# Designing a minibinder against the NrdR ATP-cone domain

The target is the ATP-cone domain of the transcriptional repressor NrdR from Thermoanaerobacter sp.

Target sequence: ILVIKKDNRREVYDRDKILKGMIKACEKRPVPIKVLEEITDEIDKRIINSMEREITSTEIGEMVMEKLKNVDEVAYVRFASVYRQFKDINT

Starting binder: SLDEHDQLVKEILDRIRAKLKKGEIKKGQLEAVLKAVAKRLRNQGADELLVGDVLEAVRVLFRKAFQ

Structure prediction before any mutation:
Amino acid sequence: ILVIKKDNRREVYDRDKILKGMIKACEKRPVPIKVLEEITDEIDKRIINSMEREITSTEIGEMVMEKLKNVDEVAYVRFASVYRQFKDINT
Amino acid sequence: SLDEHDQLVKEILDRIRAKLKKGEIKKGQLEAVLKAVAKRLRNQGADELLVGDVLEAVRVLFRKAFQ
């Protein structure tokens, strides 16, 4: 599965990037790592079960933001700030 | 960037969450709170993307408090 970035670059899908991004957003927040692992598993299943060969980084980022909204509002804002820069800017 | 405003965002959201939990903010005050938060962020130089993300976080807090 390939991830299509905002600048049209393609990267191999790597579920660990999802988890790492959420861990960074939750730095010094009261969010157990197990919660983030469960969210990563849910998003990973959605991506793999879609049977698509390609997915946009926009679609992945929106799944992460949807989940973080209900986990920690500060982490959501941190993730959204970084993610929208990539969505609006090609590097 | 968020790094410049991280402490302000944490202060705003944590304070609103605390006030909602104490019953100090009513359901009908959402728009007034959104306006005040946006003004405070803009006065501190936050760009509109960050303002929008914080306002969405405030809306989530209200939904949780009044569901």
């Amino acid at each position: 599965i390939l991830v299509i970035k905002k600048d049209n670059r393609r990267e191999v899908y790597d579920r660990d990037k999802i988890l790492k991004g959420m861990i960074k957003a939750c730095e010094k927040r009261p969010v157990p790592i197990k919660v983030l692992e469960e969210i990563t598993d849910e998003i990973d299943k959605r991506i793999i079960n879609s049977m698509e060969r390609e997915i946009t980084s926009t679609e992945i980022g929106e799944m992460v933001m949807e989940k973080l909204k209900n986990v920690d509002e500060v982490a959501y804002v941190r993730f959204a700030s970084v993610y929208r820069q990539f969505k609006d800017i090609n590097t | 960037s968020l790094d410049e405003h991280d402490q302000l965002v944490k202060e705003i959201l944590d304070r609103i969450r605390a006030k909602l939990k104490k019953g100090e903010i009513k359901k009908g005050q959402l728009e007034a709170v959104l306006k005040a938060v946006a003004k405070r962020l803009r006065n501190q130089g936050a760009d509109e993307l960050l303002v929008g993300d914080v306002l969405e976080a405030v809306r989530v807090l209200f939904r949780k408090a009044f569901q």

Every structure and binding outcome here comes from prediction, with nothing measured.

## Trial 1: Leu13Trp

What happens when Leu13, in the binder's first helix, becomes tryptophan? Leu13Trp is predicted to bind far more weakly than its parent, the starting design. Leu13 rests against target Glu73 and Val74, whereas the variant has no reliable placement on the target. The bulky indole ring probably needs more room than this site offers.

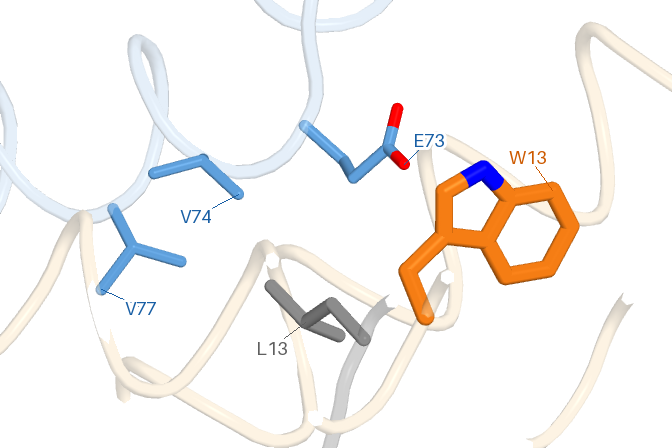
Leu13Trp laid onto the parent's pose, with the old side chain in gray, the new one in orange, and target Glu73, Val74 and Val77 in blue. These views use one predicted model apiece and draw its polar contacts as dashes; only those that persist from model to model count as bonds in the text.

## Trial 2: Asp53Gln

How does a neutral amide compare with Asp53 in the binder's third helix? Asp53Gln is far inferior by the score. The aspartate touches target Ala80 and forms a salt bridge with target Arg84. Glutamine stays against Ala80 and hydrogen-bonds to its backbone, but loses Arg84. The new polar contact seems a poor exchange for the charge pair.

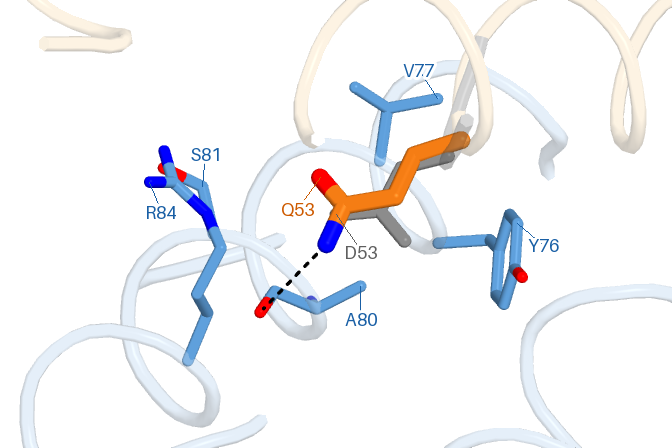
Asp53Gln beside target Tyr76, Val77, Ala80, Ser81 and Arg84.

## Trial 3: Glu56Leu/Ala57Val

What if Glu56Leu/Ala57Val makes the middle of helix 3 more hydrophobic? By the model, this variant is much less likely to bind. In the parent, Glu56 lies against target Tyr76 and pairs with target Lys69, while Ala57 meets target Glu73. The variant's pose is uncertain. Losing the salt bridge or crowding the alanine's site could each be responsible.

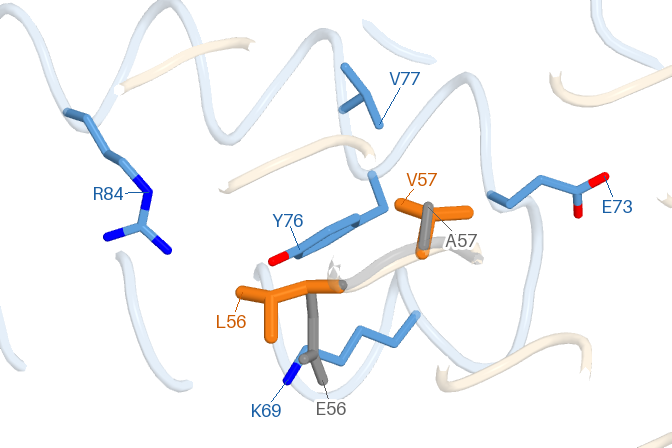
Glu56Leu/Ala57Val laid onto the parent's pose, with target Lys69, Glu73, Tyr76, Val77 and Arg84.

## Trial 4: Leu13Asn

Does binder position 13 accept a polar residue of roughly leucine's size? Leu13Asn is predicted to destabilize the complex greatly. Leucine's contacts with target Glu73 and Val74 give way to a complex that cannot be modelled with confidence. An amide is costly to bury without hydrogen-bond partners, so nonpolar character may matter here along with size.

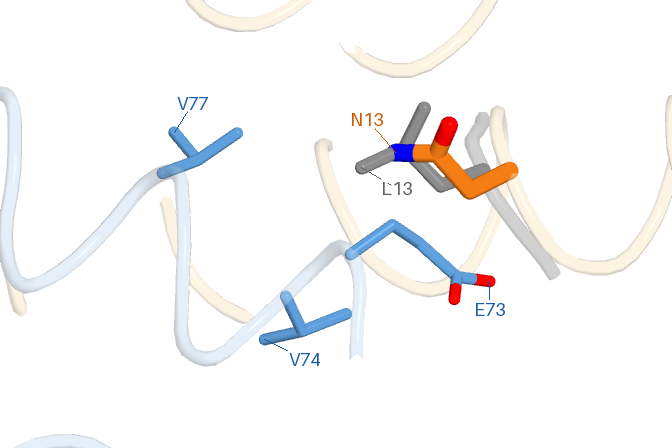
Leu13Asn near target Glu73, Val74 and Val77.

## Trial 5: Asp6Glu/Leu13Gly

What follows when Asp6Glu/Leu13Gly lengthens one side chain in helix 1 and removes another? Predicted binding is much weaker, and the binder adopts a different pose. The salt bridge from Asp6 to target Arg78 disappears, and Glu6 only grazes target Ala80, Ser81 and Arg84. Gly13 brushes target Phe86, having left leucine's site on Glu73 and Val74. Glycine removes packing and tends to loosen helices, though either mutation could contribute to the shift.

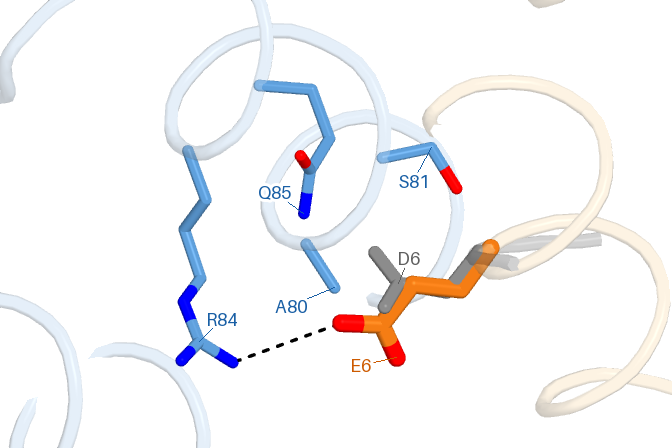
Asp6Glu with the old binder laid onto the new pose, beside target Ala80, Ser81, Arg84 and Gln85.

## Trial 6: Lys10Met

How does the binder respond when Lys10 in helix 1 becomes methionine? Lys10Met is predicted to bind more tightly, and it becomes the parent. Lysine leans on target Val74 but brings its positive charge close to target Arg78. Methionine keeps the Val74 contact with a similarly slender, uncharged chain, which probably relieves the repulsion. Elsewhere, binder Lys64 gains a hydrogen bond to the backbone of target Lys69.

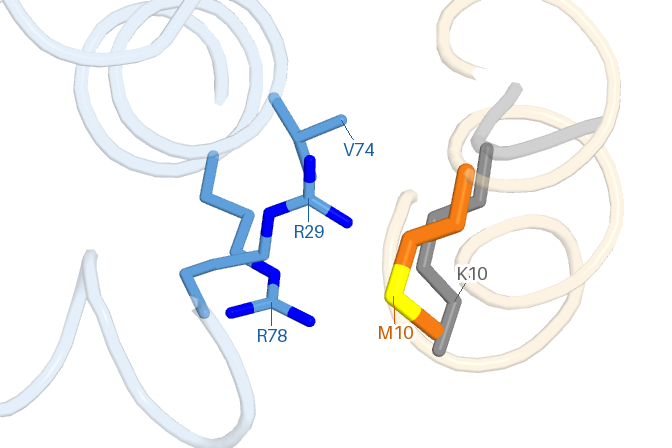
Lys10Met among target Arg29, Val74 and Arg78.

## Trial 7: Asp6Gln

With Met10 in the binder, what does the nearby mutation Asp6Gln do? It leaves the design far inferior by the score. The salt bridge to target Arg78 dwindles to a faint touch, suggesting that the negative charge matters. Other contacts shift too: binder Asp14 comes near the like-charged target Glu73, and binder Lys64 loses its salt bridge to Glu73 and its hydrogen bond to the target's Lys69 backbone.

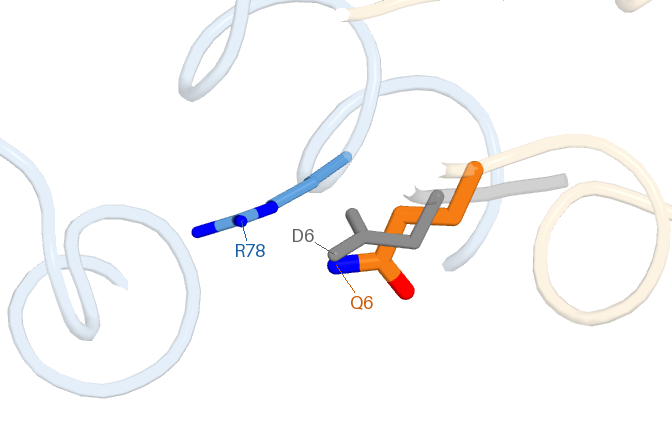
Asp6Gln next to target Arg78.

## Trial 8: Leu13Val/Glu56Val

Can valine serve on both contacting helices, as in Leu13Val/Glu56Val? The model rates this pair much less likely to bind. The parent sets Leu13 against target Glu73 and Val74, and Glu56 against target Lys69 and Tyr76, but no dependable arrangement emerges for the variant. Valine is shorter than either residue, less suited to helices and unable to form a salt bridge, any of which might contribute.

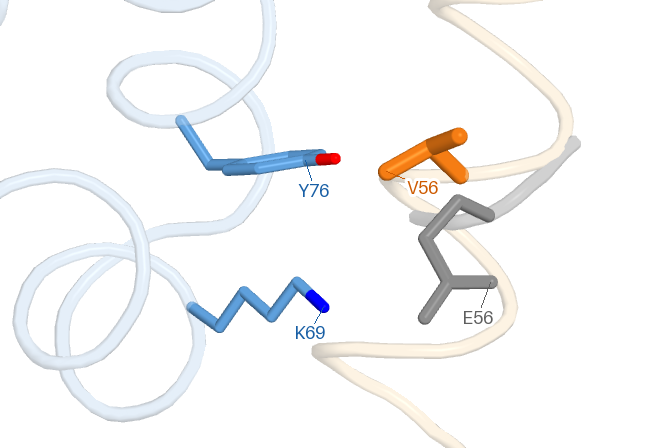
Glu56Val laid onto the parent's pose, with target Lys69 and Tyr76.

## Trial 9: Met10Tyr

What does an aromatic ring do at binder position 10? Met10Tyr is predicted to destabilize the complex severely. Tyrosine lies against target Arg29 in place of target Val74, and binder Lys64 loses its backbone hydrogen bond to target Lys69. Being uncharged is apparently not enough: a flexible chain that settles on Val74 seems to fit best.

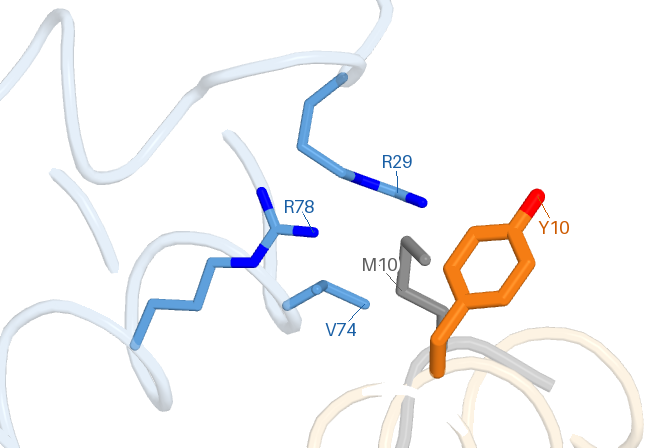
Met10Tyr among target Arg29, Val74 and Arg78.

## Trial 10: Leu50Met

Does exchanging Leu50 in binder helix 3 for methionine make a difference? Leu50Met is about level with the parent by the score and is not carried forward. Leucine only skims target Val77, and methionine makes no lasting target contact. The hydrogen bond from binder Lys64 to target Lys69 vanishes here too, which suggests that this bond alone counts for little.

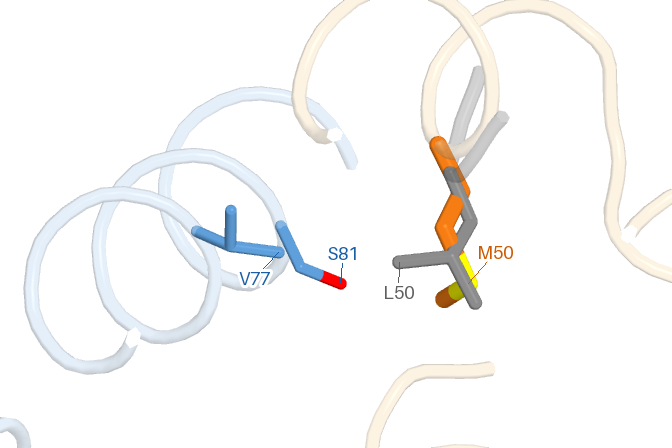
Leu50Met near target Val77 and Ser81.

## Trial 11: Leu13Met/Ala57Glu

How does Leu13Met/Ala57Glu, combining a flexible hydrophobic residue with a new acid, fare? It is predicted to bind far more weakly. Both original residues touch target Glu73, with Leu13 also on target Val74, and the variant cannot be placed reliably. Glutamate at position 57 could crowd and repel Glu73, but its effect cannot be separated from the methionine's.

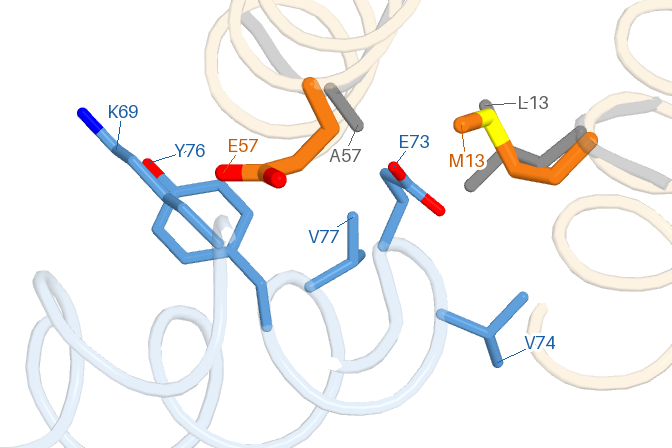
Leu13Met/Ala57Glu laid onto the parent's pose, with target Lys69, Glu73, Val74, Tyr76 and Val77.

## Trial 12: Leu50Glu

What if binder position 50 carries a negative charge? Leu50Glu is much less likely to bind, by the model. Leucine's slight touch on target Val77 is replaced by no persistent contact, and binder Leu2 comes away from target Arg78. These small changes do not readily explain so large a drop. Since methionine is tolerated, a nonpolar residue here may help support the binder's own structure.

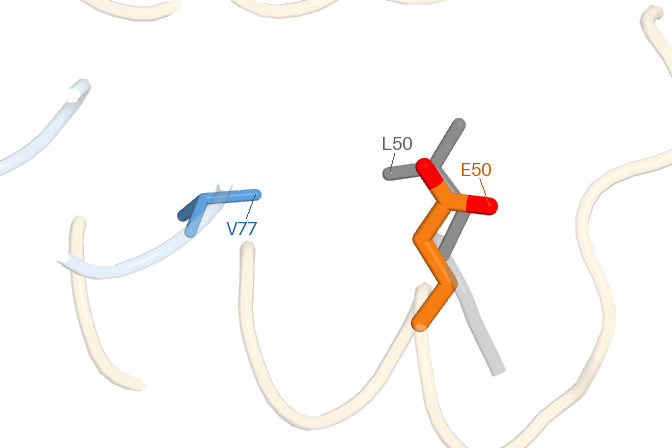
Leu50Glu near target Val77.

## Trial 13: Met10His/Ala57Arg

What comes of Met10His/Ala57Arg, which puts an imidazole on helix 1 and a long positive side chain on helix 3? The result is far inferior by the score. In the parent, Met10 covers target Val74 and Ala57 sits against target Glu73, while the variant has no trustworthy pose. Arginine could in principle pair with Glu73, but may be too large for this site. Histidine may also be a poor substitute for methionine's nonpolar chain.

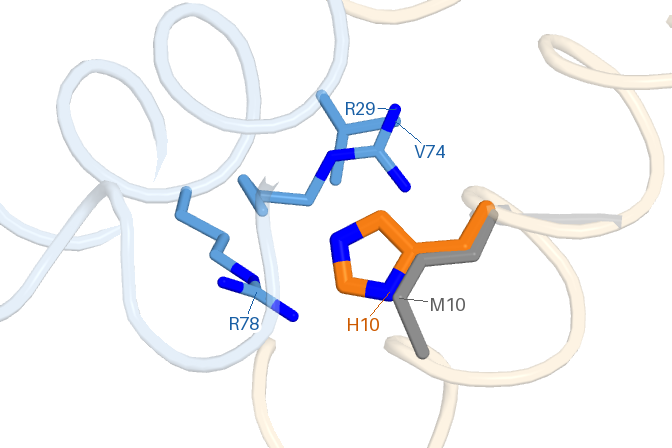
Met10His laid onto the parent's pose, with target Arg29, Val74 and Arg78.

## Trial 14: Leu50Glu/Val60Glu

How do two new acids on helix 3, Leu50Glu/Val60Glu, affect the design? The pair is predicted to bind more weakly than the parent. Glu50 again finds no steady partner, and binder Leu2 again loses target Arg78. Glu60 keeps valine's contact with target Lys69 and also reaches target Glu73. The setback is smaller than with Leu50Glu alone, so Val60Glu may offset some of it, although that mutation is not tested by itself.

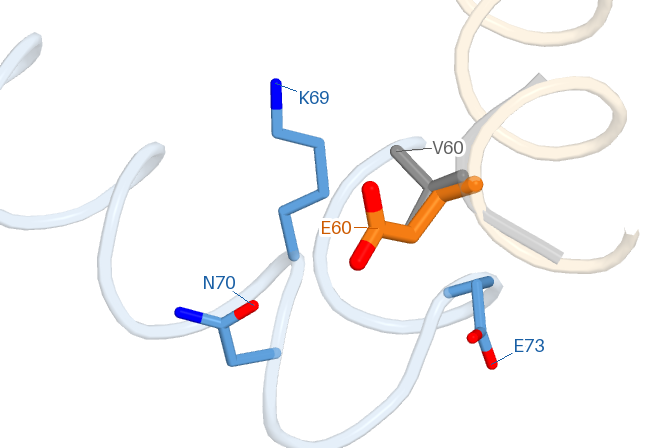
Val60Glu beside target Lys69, Asn70 and Glu73.

## Trial 15: Asp53Leu/Leu61Met

What is the effect of Asp53Leu/Leu61Met, both on helix 3? Together they are predicted to stabilize the complex, and they join Met10 in the new parent. Position 53 gives up its salt bridge with target Arg84, but leucine spreads across target Val77, Ala80 and Ser81. Met61 touches target Glu73, as Leu61 does in the previous parent.

Binder Leu49 also gains contact with target Arg84 and Gln85, while packing is lost between binder Leu13 and target Glu73, and between binder Glu56 and target Lys69. Broader nonpolar coverage may repay the missing salt bridge in a way glutamine cannot, though the gain belongs to the two mutations jointly.

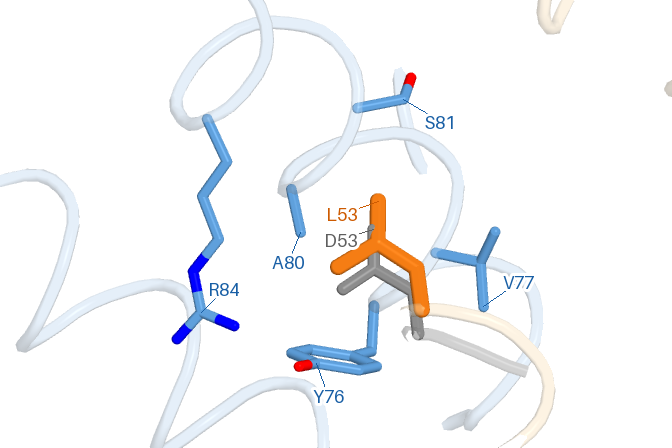
Asp53Leu beside target Tyr76, Val77, Ala80, Ser81 and Arg84.

## Trial 16: Val9Ile/Ala57Ser

How does the interface take an extra methyl and an extra hydroxyl, in Val9Ile/Ala57Ser? This variant is inferior to the parent by the score. Ile9 keeps valine's contact with target Val77, and Ser57 stays on target Glu73 while adding a hydrogen bond to its backbone. Binder Leu13 regains Glu73, but binder Lys64 loses its salt bridge to that residue and binder Leu2 loses Val77. The added bulk at either site may nudge the helices enough to outweigh the new bond.

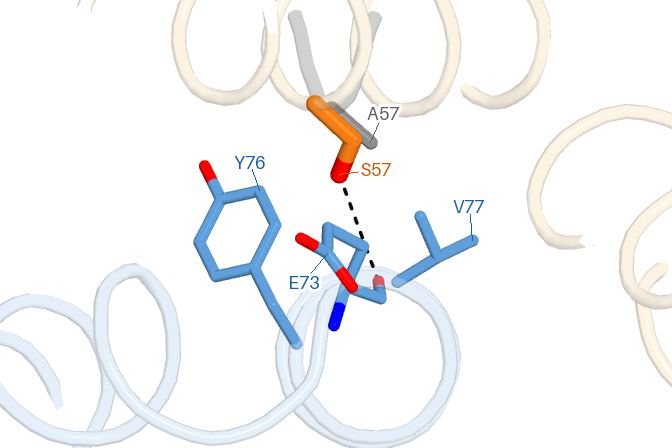
Ala57Ser next to target Glu73, Tyr76 and Val77.

## Trial 17: Leu53Ala

What happens when binder Leu53 is trimmed to alanine? Leu53Ala is less likely to bind, by the model, so the parent stays. Alanine still touches target Val77 but no longer reaches Ala80 or Ser81, while binder Glu56 regains its packing against target Lys69. Because binder Met61 is unchanged, this trial isolates leucine's advantage over alanine, which probably comes from covering more of the target helix.

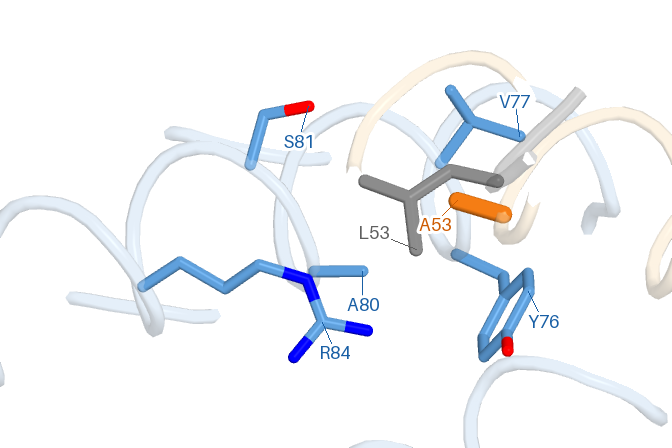
Leu53Ala beside target Tyr76, Val77, Ala80, Ser81 and Arg84.

## The resulting design

The best design overall comes from trial 15. It carries Lys10Met/Asp53Leu/Leu61Met, has a confidently modelled interface and is predicted to bind far more tightly than the starting binder.

Final binder: SLDEHDQLVMEILDRIRAKLKKGEIKKGQLEAVLKAVAKRLRNQGADELLVGLVLEAVRVMFRKAFQ

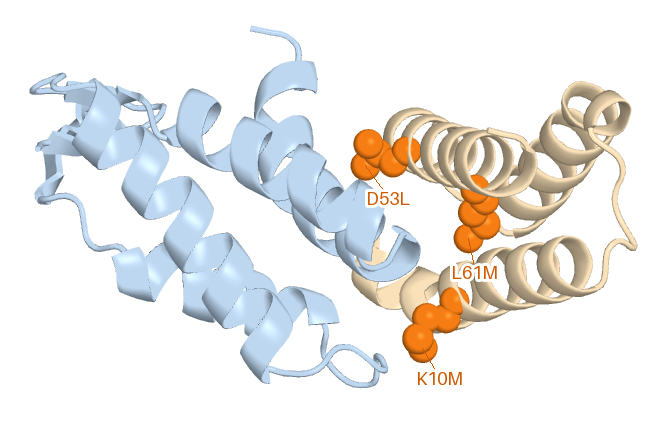
The whole final complex, with the target in pale blue, the binder in pale orange and the side chains changed from the start as orange spheres.

## What this target wants from a binder

The predictions favor closely fitted nonpolar side chains from binder helices 1 and 3 along the target helix running from Glu73 to Gln85. Binder Leu2, Val9, Leu53 and Val54 gather around target Val77, with Leu53 extending to target Ala80 and Ser81 and binder Leu49 reaching target Arg84 and Gln85. Target Val74 is best served by a flexible, uncharged methionine at binder position 10 and leucine at 13. Alanine is favored at binder position 57, against target Glu73, although every replacement there comes with a second mutation.

Around this core, the predictions favor complementary charges. Binder Asp6 pairs with target Arg78, the salt bridge best supported by a single mutation among those retained. Binder Asp14 pairs with target Arg29, binder Glu56 with target Lys69, and binder Arg17 and Lys64 with target Glu73.

In the binder, the predictions argue against lysine or an aromatic ring at position 10, a bulky or polar residue at 13, a neutral amide at 6, an acid at 50, and glutamine or alanine at 53. They favor keeping the fit of the nonpolar core and its surrounding charge pairs over adding an isolated hydrogen bond.